# Shaping a minibinder for ribosome-recycling factor

The target is bacterial ribosome-recycling factor, which helps take ribosomes apart after translation. The site is a helical surface rich in lysine and arginine, interspersed with acidic, polar and hydrophobic residues.

Target sequence: MPQSIISGAEARMKHTIEDLHSDLGTLRTGRATPALLDKVMVDYYGSLTPLKTMGQVSVPDARQLLVTPYDASVVGTIANAISRTDLGVTAIADGKSVRVSVPTLTTERRKEMVKLAGKKSEAHKIAVRNIRQDANKDLEKLEKDGEISKDDLARFKGDVQKITDKMIAEVDKIGKAKEAEIMEI

Starting binder sequence: MSEEEEIKRMYEDLLEWFERYVEAFREGEIEFDEDDIETIADYAFVFGDDEEFLERFERLLEEL

Computed backbone of the complex, before any changes:
């Protein structure tokens, strides 16, 4: 019972880390990465479908993405879906592929993106600590119900704290790496 | 969805979590600890550029 609370918290925190990677990957940094398109949805024969399930996304150079759909008939639909996003990119159908051009960022826009990356990182640290609070609440209930001792409660909360500290350090690492990437000339 | 709308949705989700935390604390279901101080500081940093969310957060903080 207590171990399942702890392992559940760890799994939720790992999901939070994965969410941070995805969230930071959609920031318009001036570098062409496949993650930029992770949240793009395409109307595929009436069904909203994630772009990344519809084809291969490659990076032929630092400012271009190439989307090669498994179904070439929807190249135009994909180009339109990408162009409608707020990513600031240009998407042009090129035969059986879509070429996505990523504009360079001004110095002012780059600073805005660093600030945004920082806020996303801090929000994910809050989410990790909130998961810790949920786990501690569940462990405290077991102690109040007499299922674990006060000494056991202290030990289990210590275990949750160790996992939390590890995940917070990981969020900091990911966030700082993204900020450095954005600031690279 | 624009970047601003995405951030506001994130702020709303965070604030809802804090509301549940305050309620649980007031009902005696959880205890306030030192990591909560650090979390409060993180909330203040995140909300610092949005006066409406900061005011809502501060009102909830007063219930602790």
């Amino acid at each position: 019972m207590p171990q399942s609370i702890i392992s559940g918290a760890e799994a939720r925190m790992k999901h939070t880390i994965e969410d941070l990677h995805s969230d930071l990957g959609t920031l318009r940094t001036g570098r062409a990465t496949p993650a930029l398109l992770d949240k793009v949805m395409v109307d595929y024969y009436g069904s909203l479908t994630p772009l990344k399930t519809m084809g291969q996304v490659s990076v032929p150079d630092a400012r271009q993405l190439l989307v090669t759909p498994y179904d070439a008939s929807v190249v135009g639909t994909i180009a339109n879906a990408i162009s409608r996003t707020d990513l600031g990119v240009t998407a042009i159908a090129d035969g059986k592929s879509v070429r996505v051009s990523v504009p360079t960022l001004t110095t002012e826009r780059r600073k805005e993106m660093v600030k945004l990356a920082g806020k996303k990182s801090e929000a994910h640290k809050i989410a990790v600590r909130n998961i810790r609070q949920d786990a501690n609440k569940d462990l405290e209930k077991l102690e109040k119900d007499g299922e674990i001792s006060k000494d056991d409660l202290a030990r289990f909360k210590g275990d949750v704290q160790k996992i939390t500290d590890k995940m917070i350090a990981e969020v900091d690492k990911i966030g700082k790496a993204k900020e450095a990437e954005i600031m690279e000339i | 969805m624009s970047e601003e709308e995405e951030i506001k949705r994130m702020y709303e989700d965070l604030l809802e979590w804090f509301e549940r935390y305050v309620e649980a604390f007031r009902e005696g279901e959880i205890e306030f600890d030192e990591d909560d101080i650090e979390t409060i500081a993180d909330y203040a940093f995140v909300f610092g550029d949005d006066e409406e969310f900061l005011e809502r957060f501060e009102r909830l903080l007063e219930e602790l």

All structures and binding effects described here are computed predictions, not laboratory measurements. The binder meets the site with two helices and adjoining loops. It has 64 residues, so any higher number belongs to the target. Each round mutates the running best, initially the starting binder.

## The acidic side chains and the first helix

Is the variant with E6->Y, E29->F, D36->N and D49->M worth synthesizing for tighter binding? No, it is predicted to bind far worse, and it finds no reliable placement on the target. Binder E29, D36 and D49 form salt bridges with target K137, R132 and K119, respectively. Removing those charges plausibly outweighs any relief of repulsion between binder E6 and target D23.

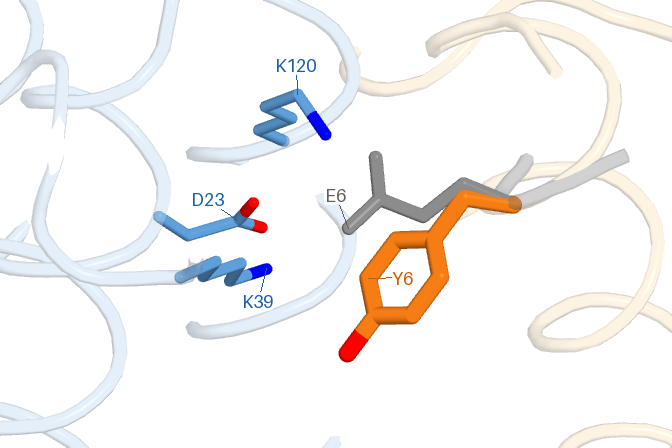
E6->Y on the earlier pose near target D23, K39 and K120, with the old side chain gray, the new one orange and target residues blue. Here and below, any dashes link polar atoms that lie close in one sampled model; the description keeps to bonds found in a majority of the models.

Suppose L14->E, D35->S and D42->H were present. Would the binder become poorer? Yes, a far poorer one in the prediction, with no dependable pose. A charge replaces the leucine lying against A123 and I126, while the acids paired with R132 and R129 disappear. Either change could hurt.

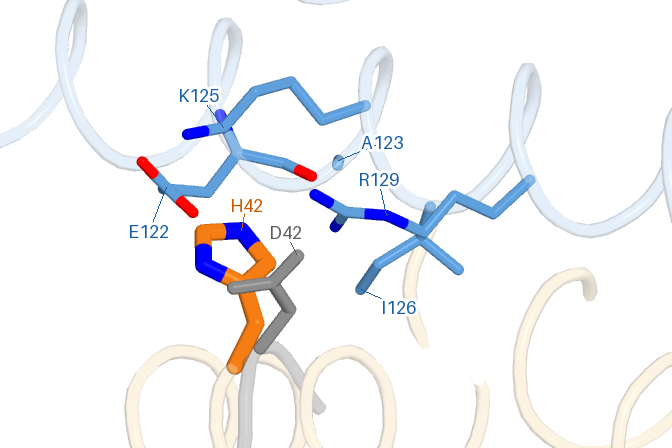
D42->H on the earlier pose, near target E122, I126 and R129.

Does the variant with I7->V, I30->V, D35->E and D42->N show enhanced affinity over the running best? Yes, predicted affinity is enhanced, and all four mutations carry forward. Neutral N42 hydrogen-bonds to E122 and R129, where aspartate paired with R129 but sat close to the acidic E122. Easing that repulsion may help, though this round cannot isolate it.

The longer E35 moves its salt bridge from R132 to R129, keeps the hydrogen bond to Q161 and approaches the like-charged D165. Binder E38 loses its own bridge to R129. V30 still rests on K137, while V7 only grazes L116.

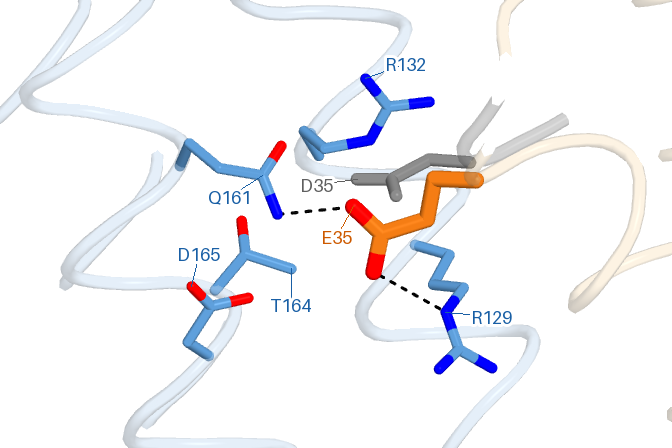
D35->E among target R129, R132, Q161 and D165.

Good or bad for binding: E3->Q, Y11->M, L14->K and Y21->F? Very bad, the prediction says, and the binder's position becomes uncertain. Glutamine gives up the salt bridge to R109, and lysine puts a charge where leucine meets the hydrophobic I126. The tyrosines near K119 and Q133 change too, so the cause stays open.

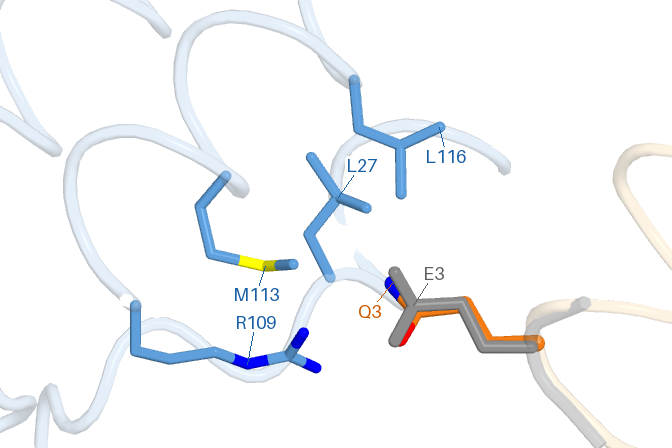
E3->Q on the earlier pose, near target R109, M113 and L116.

## The second helix, facing target E122 and R129

Would E3->Q, F45->L, V46->P and G48->F be worth making for a tighter grip? No, binding is expected to be much weaker, and no clear pose emerges. Binder F45 and V46 lie against E122, and the V46 backbone hydrogen-bonds to K119. Proline may distort this helix end, as might a bulky replacement for glycine.

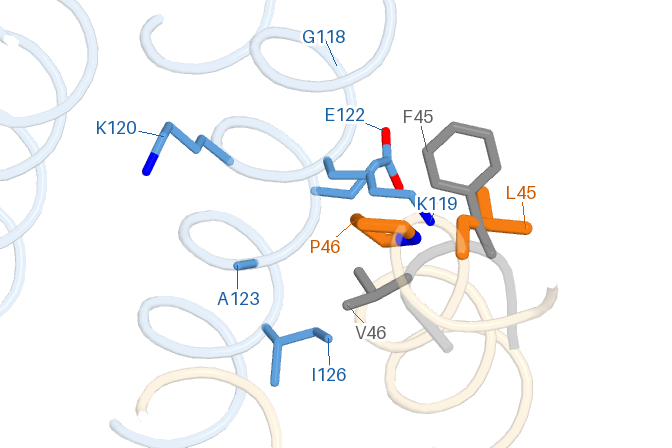
V46->P and F45->L on the earlier pose, near target K119 and E122.

Suppose N42->S were present. Would the binder hold its target less well? No, it is predicted to bind better, and this becomes the running best. Serine keeps the hydrogen bond to E122 and the contact with I126, and now also nestles against E122. The hydrogen bond to R129 goes, as does binder W17's contact with D134. A smaller polar side chain seems to fit this spot better.

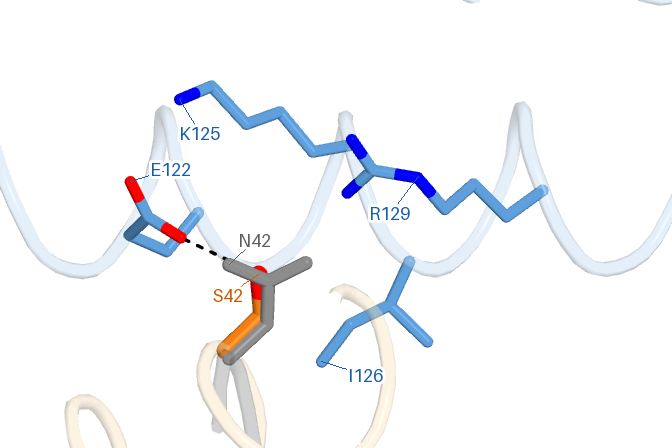
N42->S beside target E122, I126 and R129.

Does E38->I enhance affinity over the running best? No, computed affinity is greatly diminished, with no trustworthy placement. Binder E38 lies against R129, and isoleucine removes a negative charge beside that arginine. The two have no salt bridge at this stage, however, so the contacts do not explain so large a loss.

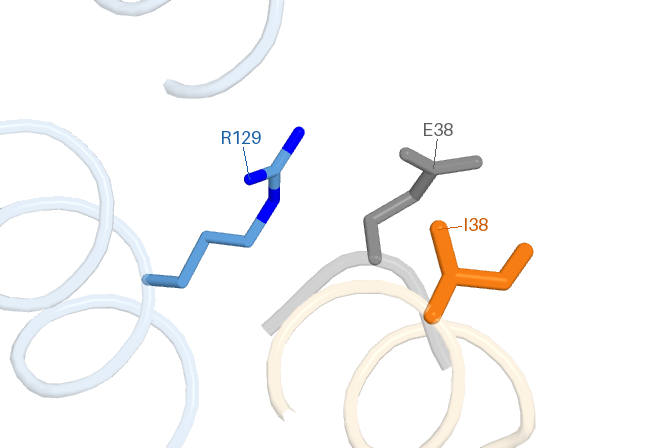
E38->I on the earlier pose, beside target R129.

Are V30->I, E35->W, S42->D and Y43->F good or bad for binding? Very bad, as modelled, although the binder still docks. I30 and F43 keep the contacts with K137 and I126. W35 lies across R129, R132 and Q161 but cannot form a salt bridge. Binder D42 and E38 now pair with R129, yet D42 brings negative charge back beside E122, and binder E3 leaves L116. New salt bridges evidently do not guarantee a gain.

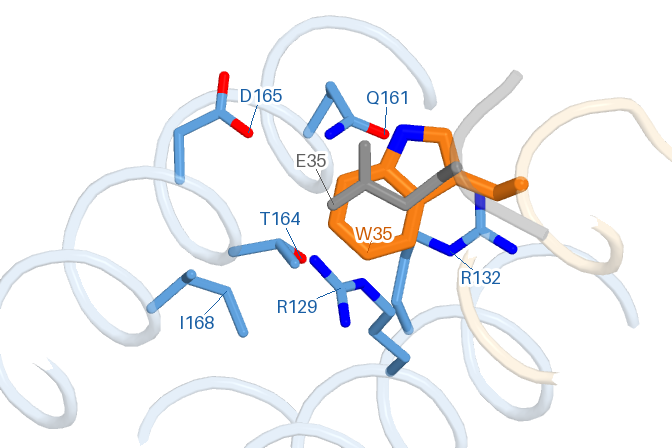
E35->W among target R129, R132, Q161 and D165.

Is the S42->N, A44->L and F45->K variant worth synthesizing? No, it is predicted to bind far worse and has no settled pose. Restoring asparagine undoes an earlier gain, leucine adds bulk at a position without steady target contact, and lysine replaces the ring covering G118, K119 and E122. Their effects cannot be separated here.

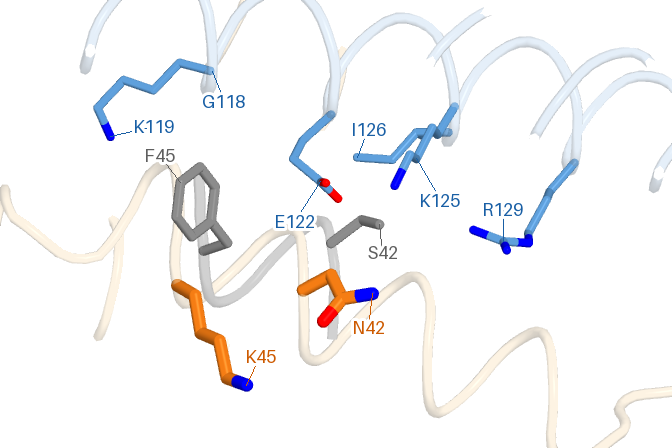
S42->N and F45->K on the earlier pose, near target K119, E122 and I126.

## Both helices and the connecting loop

Suppose the binder carried Y11->V, D36->Q, T39->L and Y43->L. Would it be poorer? Yes, much poorer by prediction, with its placement unresolved. Valine cannot make Y11's hydrogen bond to K119, and glutamine cannot make D36's salt bridge to R132. The two leucines may also disturb the fit around I126.

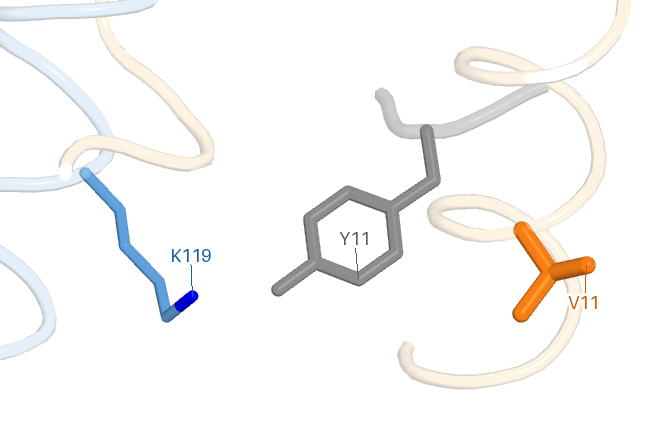
Y11->V on the earlier pose, beside target K119.

Do V7->W, E38->D, Y43->S and F45->W enhance affinity? No, expected affinity falls sharply, and the new contacts cannot be read reliably. Serine removes the ring resting on I126, and aspartate shortens the side chain meeting R129. The tryptophans might crowd the surfaces near L116 and E122.

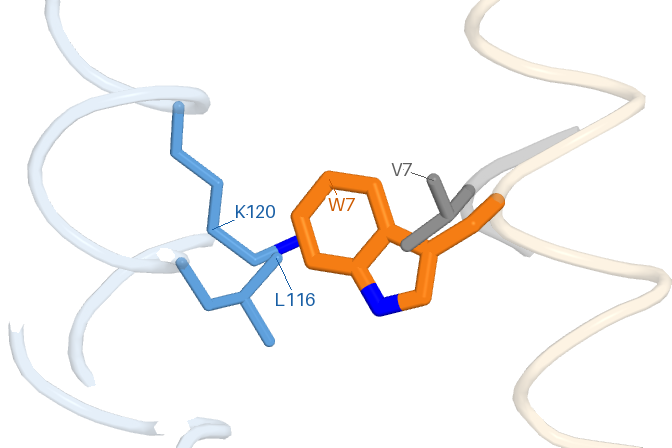
V7->W on the earlier pose, near target L116 and K120.

Good or bad for binding: A24->D? Neither, as predicted binding is about the same, so the running best keeps alanine. Aspartate forms a salt bridge with K137 where alanine has no lasting contact. The cost of pulling water away from both charges may cancel their attraction.

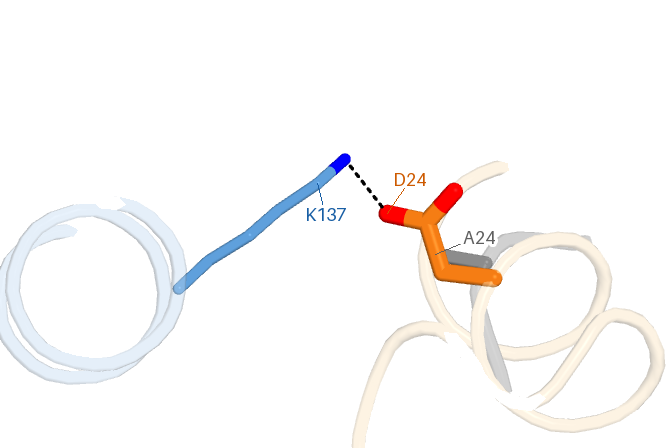
A24->D beside target K137.

If tighter binding is the goal, are E31->Q, F45->K, V46->H and F47->L worth making together? No, modelled binding is far worse, without a convincing pose. Glutamine removes an acid near E140, which might seem helpful. But three consecutive hydrophobic residues near K119 and E122 also change, possibly unsettling the end of the second helix.

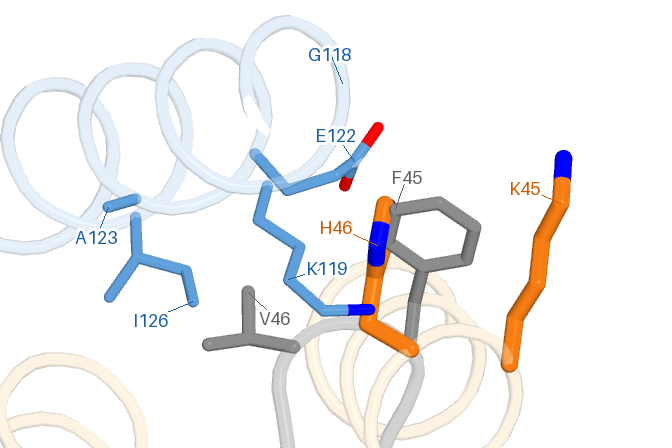
V46->H and F45->K near target K119, E122 and A123.

Suppose E3->D, Y11->W, E31->S and E35->M were present. Would binding suffer? Yes, severely in the prediction, and no firm docking position appears. Methionine forfeits E35's salt bridge to R129 and probably its hydrogen bond to Q161. The changes at binder positions 3 and 11 may also disrupt links to R109 and K119.

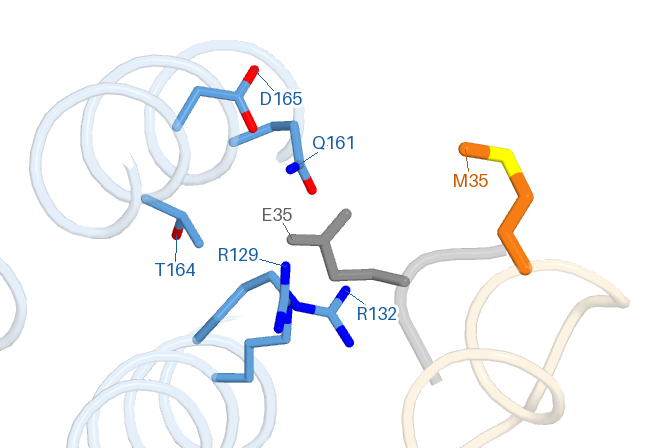
E35->M on the earlier pose, near target R129, R132 and Q161.

Does the A24->D, E38->I and F45->K variant show enhanced affinity over the running best? Yes, computed affinity is enhanced, and all three mutations are kept. D24 pairs with K137, I38 takes over the contact with R129, and K45 forms a salt bridge with E122, which phenylalanine only lay against. Binder M10 and Y11 gain packing against K119, and Y43 regains a hydrogen bond to N130.

Context appears to matter. Alone, A24->D changes little and E38->I does far worse, while F45->K appears in two losing combinations. The new pair with E122 is a plausible contributor, but no round tests it separately.

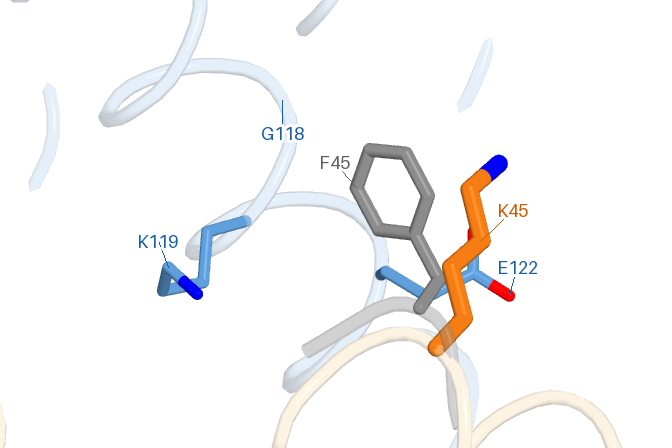
F45->K beside target G118, K119 and E122.

## The whole interface

This last variant is the overall best, with a confidently modelled interface and far better predicted binding than the start. It carries I7->V, A24->D, I30->V, D35->E, E38->I, D42->S and F45->K.

Final binder sequence: MSEEEEVKRMYEDLLEWFERYVEDFREGEVEFDEEDIITIASYAKVFGDDEEFLERFERLLEEL

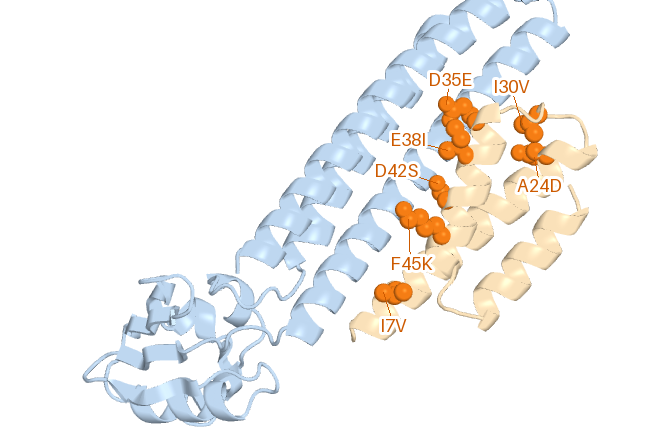
The final complex, with the target pale blue, the binder pale orange and side chains that differ from the start as orange spheres.

The predictions favor acids facing the target's basic residues: binder E3 at R109, D33 and D36 at R132, E35 at R129, and D49 at K115 and K119. Between them, binder M10, L14, Y43 and V46 cover the stretch from K119 to I126, while Y11 hydrogen-bonds to K119 and the rings of W17 and Y21 meet N130, Q133 and D134. This picture rests on contacts and grouped mutations, so each residue's share is uncertain.

The clearest single preference is at binder position 42, where small, neutral serine outdoes asparagine beside E122. D24, I38 and K45 are favored as a set. The predictions argue against installing I38 alone, and against combinations that put a charge at position 14, strip the acids from 35 or 36, replace Y11 or Y43, or put proline or histidine at 46.